# Editing a nanobody against Ribonuclease P protein component 2

The target is Ribonuclease P protein component 2: MKRLKSPPALRAKKRYIIFRVHSDDPEFRPDFLNIRGAIWNSLEGWLGEAGLAKADVKFIMNLWDSRKQTGFLSCSPKFVDQVKVALALVHQVGDERVILQVLRVSGTIKGGKEKVRS

The starting nanobody, numbered sequentially along its chain, is: QVQLVESGGALVQPGGSLRLSCAASGRTSSILSVRWYRQAPGKEREWVAYINMRGPMTLYEDSVKGRFTISRDDARNTVYLQMNSLKPEDTAVYYCAAKAEIGGERILYWGQGTQVTVSS

Structure prediction before any mutation:
């Protein structure tokens, strides 16, 4: 078993996950805080307290688009797949059924925004 | 089974206020959320407001934000829509609808509607 101590100096510091909320009721448009709460509860359930701390998830409020129901979160690159699972496990906001779709994963906010067409 | 009865609709002058009530009976503990909709003559029905019956969440259609307030009285199994600063374009039949979970199914139950007319 090898002891390896080569931290990748060129690794990206974070990844951005861009997602869209699809509601069972098309007139149901939860706001940023509703969406954040649902995702956070799923992250806690999936990763646990220790895993969530390591994932370093941050929600970016000023990039929430209420009309398109799209948002950005950032996380540690190592946890992108685990965060995507937690997003897929979200099935409701309040008492309304929803599905979260990952639109894009990007190393920058600009990259996440540049190619997104609603 | 859930039954809903709206009341409180009336003729009112622009700028006036009304409070609509949506009284629920039957399996009221199964209600997850209540919504208000409205339908003006010759127009499609539109959503107005939403209240979660299992938590603090409320939502409003943009044209009524700041003027309308949805609230609930759990002891009376009643949801209210307080409508202030009423405008002629608020004229419609107002319906409440309750989404309930019964036997593992989510079912939307409708009231009969109550007429609101805003006219000078």
């Amino acid at each position: 078993m090898k002891r390896l101590k080569s931290p990748p100096a060129l690794r990206a510091k974070k990844r951005y996950i861009i997602f869209r909320v699809h509601s069972d009721d098309p007139e149901f448009r939860p706001d940023f805080l509703n969406i954040r709460g649902a995702i956070w509860n799923s992250l806690e359930g999936w990763l646990g307290e220790a895993g969530l701390a390591k994932a370093d998830v941050k929600f970016i409020m000023n990039l929430w688009d209420s009309r398109k129901q799209t948002g950005f979160l950032s996380c540690s690159p190592k946890f992108v797949d685990q965060v995507k699972v937690a997003l897929a496990l979200v099935h409701q906001v309040g008492d309304e059924r929803v599905i979260l779709q990952v639109l894009r994963v990007s190393g920058t906010i600009k990259g996440g925004k540049e190619k997104v067409r609603s | 089974q859930v039954q809903l009865v709206e009341s409180g609709g009336a003729l009112v002058q622009p700028g006036g206020s009304l409070r609509l009530s949506c009284a629920a009976s039957g399996r009221t503990s199964s209600i997850l959320s209540v919504r208000w909709y409205r339908q003006a003559p010759g127009k499609e029905r539109e959503w107005v407001a939403y209240i979660n019956m299992r938590g603090p969440m409320t939502l409003y259609e943009d044209s009524v934000k700041g003027r309308f307030t949805i609230s609930r009285d759990d002891a009376r199994n009643t949801v209210y829509l307080q409508m202030n600063s009423l405008k002629p374009e608020d004229t419609a039949v107002y319906y409440c609808a309750a989404k309930a979970e019964i036997g593992g199914e989510r079912i939307l139950y409708w009231g009969q509607g109550t007429q609101v007319t805003v006219s000078s």

Every structure and every change in binding described here comes from a computer prediction of the variant's interface, and none has been measured.

1. We begin with Y50W, in the binder's CDR2 loop, and the modelled interface deteriorates. The edit exchanges a phenol ring for a bulkier indole and gives up the hydroxyl. Neither the starting design nor the variant can be placed reliably on the target, so contacts cannot explain the difference. The starting design remains the parent, meaning the best design so far, on which the next edit is made.

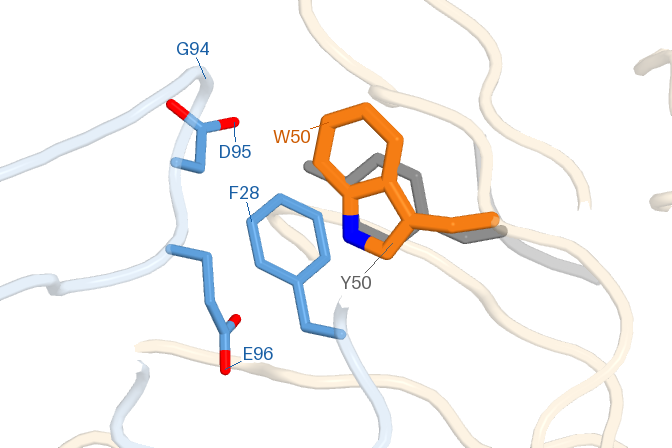
Y50W near target Phe28, Gly94, Asp95 and Glu96, with the old side chain in gray, the new one in orange and the target's residues in blue. In every panel, a dashed line is a polar contact in that particular model; some don't hold up in repeat predictions, and the text doesn't count them.

2. Now take S33K, in CDR1. This variant is expected to be a weaker binder than the parent. A small hydroxyl side chain becomes a long, positively charged one, but the binder's position is uncertain both before and after, and we have no contacts to reason from. Ser33 stays.

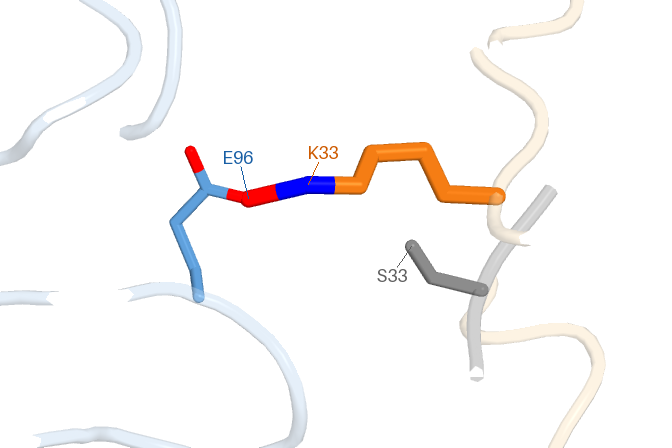
S33K shown with target Glu96.

3. Back in CDR2 we have N52Y, and the modelled interface improves greatly. Where the parent had no dependable placement, the binder now settles onto the target, with Tyr52 lying against target Gly94 and Asp95. Glycine has no side chain and leaves its backbone accessible, so a broad ring plausibly finds a surface there that asparagine uses poorly. The N52Y variant becomes the parent.

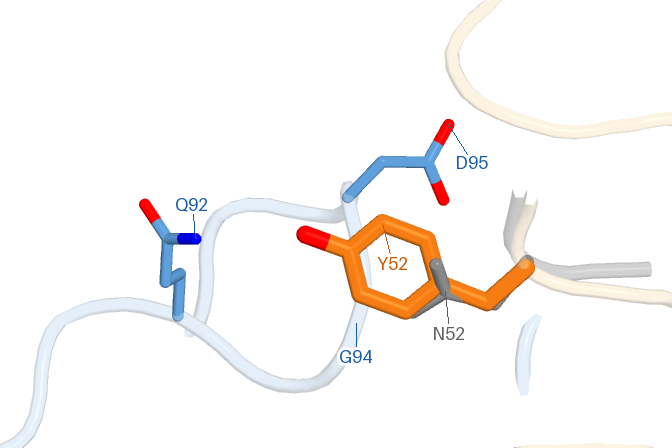
N52Y beside target Gln92, Gly94 and Asp95.

4. With Y50N, the design is expected to be a much weaker binder. In the parent, Tyr50 rests against target Phe28 and Asp95, and hydrogen-bonds to both the backbone and the side chain of Asp95. It thus links separate loops of the target. Asparagine is polar but probably too short to span them, and the variant loses its well-defined placement. We keep Tyr50.

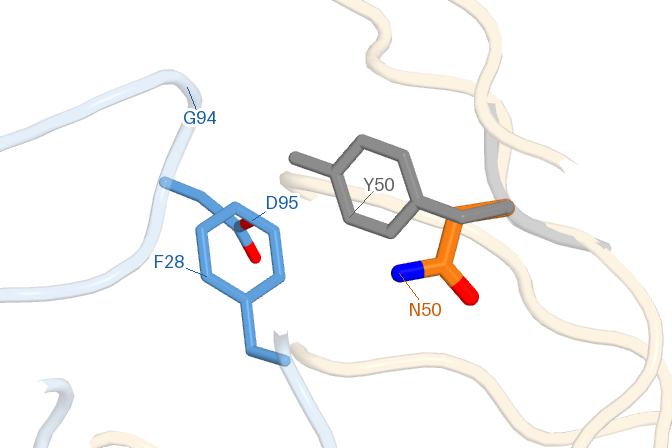
Y50N, laid onto the parent's pose, with target Phe28, Gly94 and Asp95.

5. The edit Y52H makes the modelled interface deteriorate. His52 still lies against target Gly94, but it lacks the contact that tyrosine makes with Asp95. The smaller ring seems to cover less of this loop, which suggests that aromatic character alone is insufficient and that reaching Asp95 matters. The parent is unchanged.

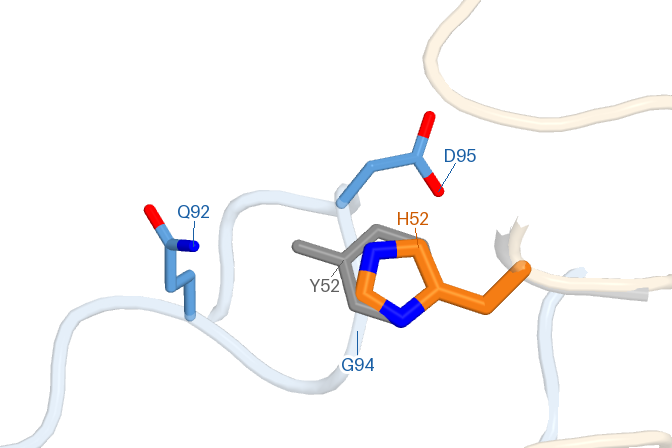
Y52H with target Gln92, Gly94 and Asp95.

6. Further along CDR2, L59I leaves the modelled interface about the same. Leu59 sits against target Phe28 and Pro30, and isoleucine keeps those contacts while also touching Arg29. The side chains are equal in size and both nonpolar, so moving the branch point apparently offers this loop little that is new. The edit is not carried forward.

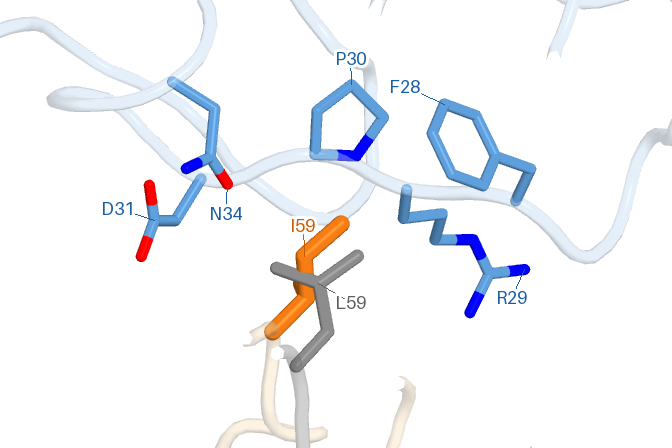
L59I alongside target Phe28, Arg29, Pro30, Asp31 and Asn34.

7. Next comes Y50K, and the modelled interface deteriorates sharply. You might expect lysine to suit the negative charge of target Asp95. Yet the parent's tyrosine both hydrogen-bonds to that residue and presses against target Phe28, and with lysine the binder has no reliable position. A flexible charged chain appears to be a poor substitute for a rigid ring with a polar tip, so Tyr50 remains.

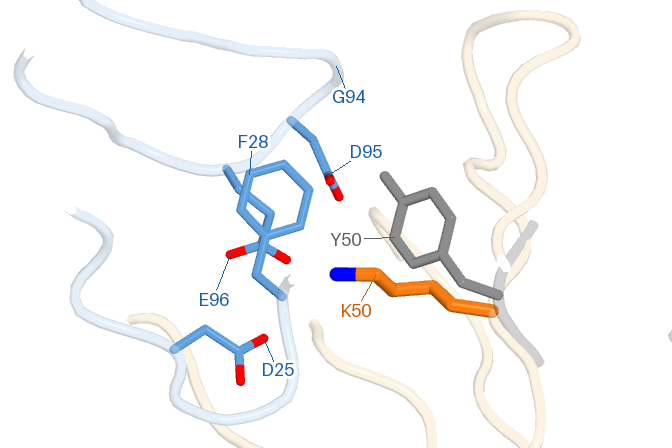
Y50K among target Asp25, Phe28, Gly94, Asp95 and Glu96.

8. The L59Q variant is expected to be a stronger binder. Glutamine preserves leucine's contacts with target Phe28 and Pro30 and extends to Asp31. It also hydrogen-bonds to the backbone of target Arg29 and Asp31 and to Asn34, which a hydrocarbon side chain cannot do, and this is a likely source of the gain. Elsewhere, binder Trp47 meets target Phe28, the backbone of binder Thr58 bonds to target Asn34, and binder Lys99 pairs with target Asp25, while binder Arg35 and Lys99 give up their salt bridges to target Glu96. The parent now carries N52Y and L59Q.

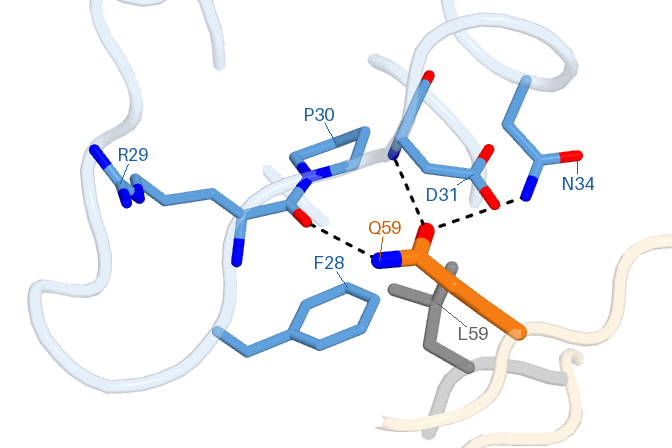
L59Q with target Phe28, Arg29, Pro30, Asp31 and Asn34.

9. On this parent we see Y50W again, and the modelled interface deteriorates greatly. Tryptophan still touches target Phe28 and hydrogen-bonds to the Asp95 side chain, but it leans on Gly94 in place of Asp95 and loses the bond to the Asp95 backbone. Binder Arg35 also loses its salt bridge to Asp95. New contacts, from binder Met57 to target Gly94 and from binder Lys99 to target Glu96, do not compensate. The larger ring probably disturbs the fit around Asp95, and the edit is dropped.

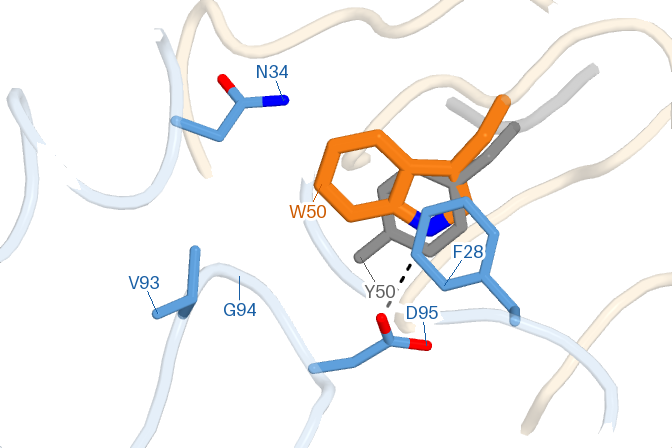
Y50W with target Phe28, Asn34, Val93, Gly94 and Asp95.

10. In CDR1, L32F gives what is expected to be a far weaker binder. Leu32 lies against target Asp95 in the parent, whereas the phenylalanine variant cannot be placed with any certainty. The rigid ring may be too bulky for this spot, although without a trustworthy structure that is only a guess. We retain Leu32.

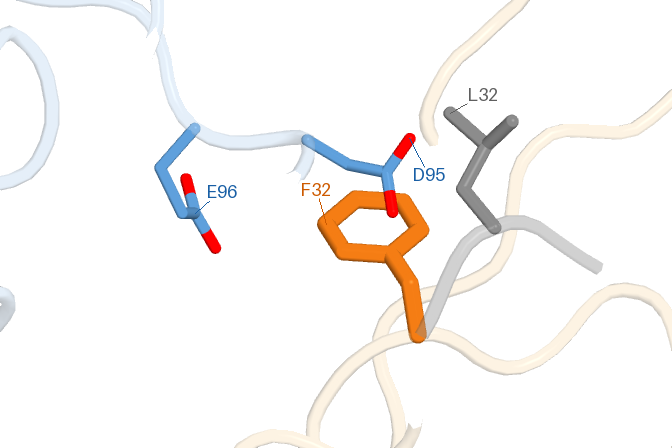
L32F near target Asp95 and Glu96.

11. With Y52S, the modelled interface is about as good as the parent's. Serine gives up the ring's contact with target Gly94 and Asp95 and hydrogen-bonds to Asp95 instead. Its neighbours adjust: binder Ser33 and Arg35 switch from target Asp95 to Glu96, binder Tyr50 loses its bond to the Asp95 side chain, and binder Tyr37 bonds to the backbone of target Glu27. So, at least with Gln59 present, position 52 does not require a ring, and another way of engaging Asp95 seems to serve. With no clear gain, Tyr52 stays.

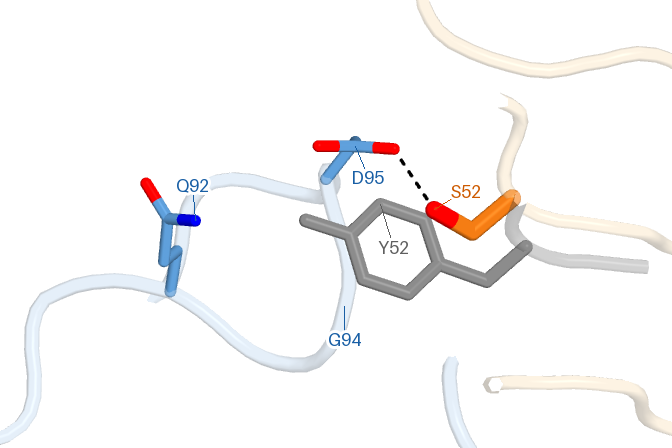
Y52S next to target Gln92, Gly94 and Asp95.

12. Consider Q59N, under which the modelled interface deteriorates steeply. Asparagine has the same amide on a chain one carbon shorter. It still touches target Phe28 and bonds to the Arg29 backbone, but it loses glutamine's contacts with Pro30, Asp31 and Asn34. Binder Arg35 and Lys99 regain salt bridges to target Glu96 without making up the loss. Reach appears to matter here along with polarity, and we keep Gln59.

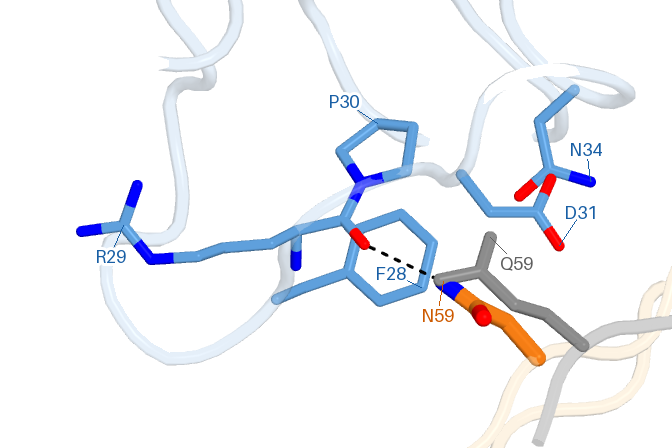
Q59N beside target Phe28, Arg29, Pro30, Asp31 and Asn34.

13. The Y50I variant is expected to be a much weaker binder. Isoleucine is hydrophobic, but it has no flat ring to present to target Phe28 and no hydroxyl to offer Asp95, and the binder no longer takes up a definite position. We can infer that nonpolar bulk alone does not do tyrosine's job. The parent stands.

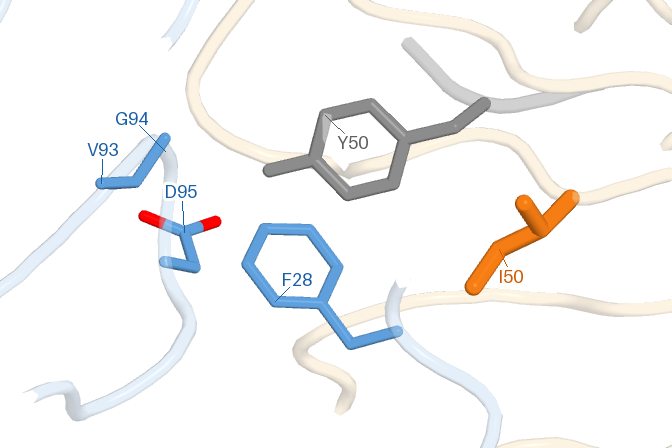
Y50I with target Phe28, Val93, Gly94 and Asp95.

14. Also in CDR2 is M57Y, and here the modelled interface deteriorates severely. Met57 nestles against target Asn34 and Val93. Tyrosine keeps both and adds Gly94, so the contacts do not explain the result. Perhaps flexible methionine adapts to this surface better than a rigid ring can. Touching more of the target is no guarantee of a better design, and Met57 is retained.

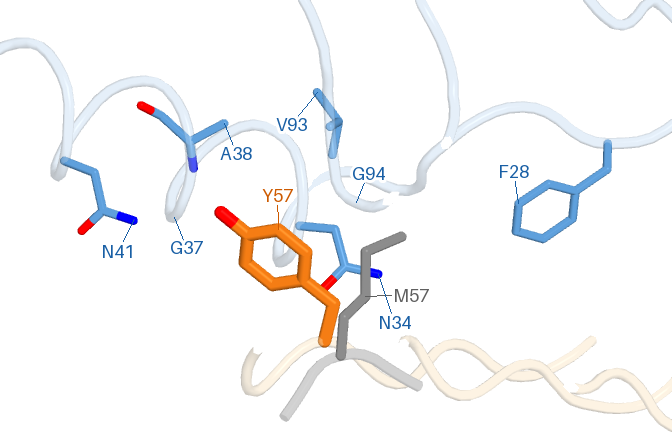
M57Y among target residues including Phe28, Asn34, Val93 and Gly94.

15. Moving to CDR3, we have L108R, and the modelled interface improves. Leu108 has no lasting contact with the target, whereas arginine forms salt bridges with target Asp25 and Glu27. A long, positive side chain beside this acidic patch is the likely reason for the gain. Around it, binder Arg35 comes against target Phe28, binder Tyr37 hydrogen-bonds to target Glu27, and binder Lys99 settles against target Asp95. The salt bridges from Arg35 to Asp95 and from Lys99 to Asp25 are lost. L108R joins N52Y and L59Q in the parent.

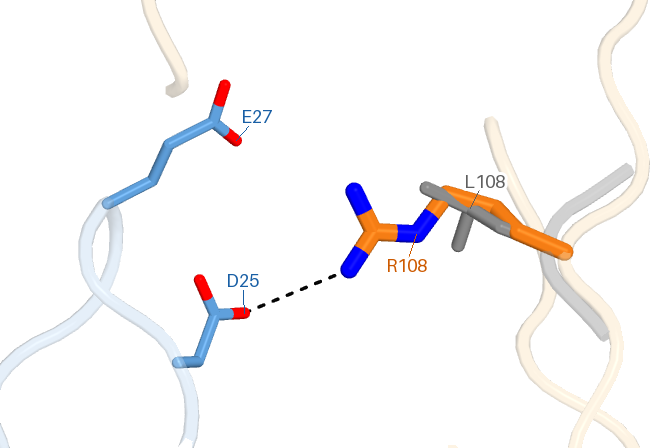
L108R with target Asp25 and Glu27.

16. After R108K, the design is expected to be a weaker binder. Lysine keeps the charge and the salt bridge to target Glu27, but lets go of Asp25. The surrounding changes that came with arginine also reverse, including the hydrogen bond from binder Tyr37 to Glu27. Arginine's broad guanidinium group can probably engage neighbouring carboxylates together in a way that lysine's compact amine cannot. Arg108 stays.

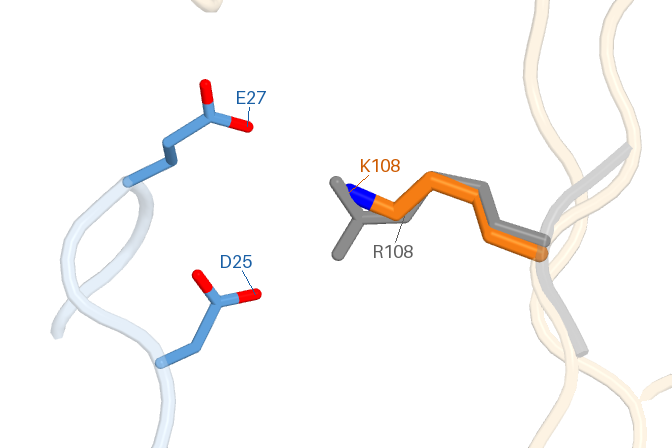
R108K beside target Asp25 and Glu27.

17. The same exchange nearby, R106K, makes the modelled interface deteriorate greatly. Binder Arg106 hydrogen-bonds to the backbone of target Asp95, despite lying close to the like charge of target Arg97. Lysine only grazes Asp95. Binder Lys99 picks up a bond to that backbone, but binder Arg35 and Trp47 come away from target Phe28, and Gln59 loses its bond to the target's Asp31 backbone. Arg106 may therefore help hold the whole binder in register, and it is kept.

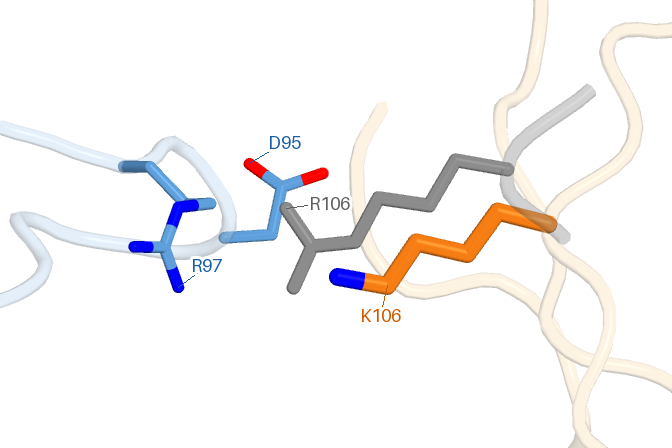
R106K with target Asp95 and Arg97.

18. Now Y50F, which is expected to give a far weaker binder. In the parent, Tyr50 lies against target Phe28 and hydrogen-bonds to the backbone and side chain of Asp95. Phenylalanine lacks only the hydroxyl, yet the binder's placement becomes unreliable. Because the edit isolates that group, it strongly suggests that the bonds to Asp95 are central to the predicted complex. Tyr50 is retained.

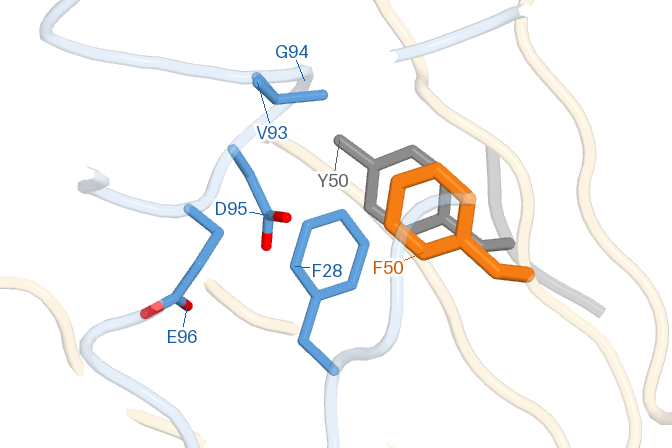
Y50F among target Phe28, Val93, Gly94, Asp95 and Glu96.

The best design overall comes from trial 15. It carries N52Y, L59Q and L108R, its interface is predicted with confidence, and it is expected to be a much stronger binder than the starting nanobody.

Its sequence is: QVQLVESGGALVQPGGSLRLSCAASGRTSSILSVRWYRQAPGKEREWVAYIYMRGPMTQYEDSVKGRFTISRDDARNTVYLQMNSLKPEDTAVYYCAAKAEIGGERIRYWGQGTQVTVSS

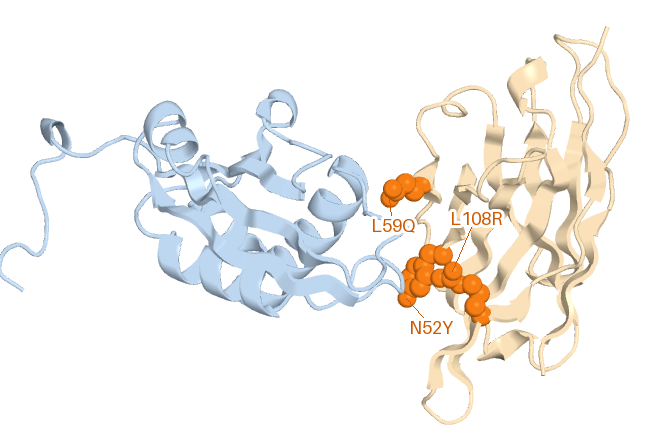
The whole final complex, with the target in pale blue, the binder in pale orange and the side chains that differ from the start as orange spheres.

So what does this target want? The predictions favor a binder that grips two largely acidic loops together, one running from Asp25 to Asp31 around Phe28, with helical Asn34 nearby, and the other from Val93 to Glu96. Binder Tyr50 links them, offering a ring to Phe28 and a hydroxyl to Asp95, and every replacement tried fares worse.

Along the Phe28 loop, the predictions favor glutamine at binder position 59, long enough to hydrogen-bond to both the target backbone and Asn34, and arginine at 108, facing target Asp25 and Glu27. Along the Asp95 loop, they favor arginine at binder position 106 and a residue at 52 that engages Asp95. Tyrosine brings the large gain there, and serine does about as well in a design with Gln59. Binder Leu32 and Met57 supply nonpolar contact. Binder Ser33, Arg35, Tyr37, Trp47 and Lys99 also touch the target, though of these only Ser33 is edited, and only in the starting design.

The predictions argue against aromatic rings at binder positions 32 and 57, histidine at 52, a shorter amide at 59, and lysine in place of arginine at 106 or 108. Above all, be wary of edits that look conservative: on this surface, the modelled interface can depend on one hydroxyl, one carbon of reach, or the shape of a charged group.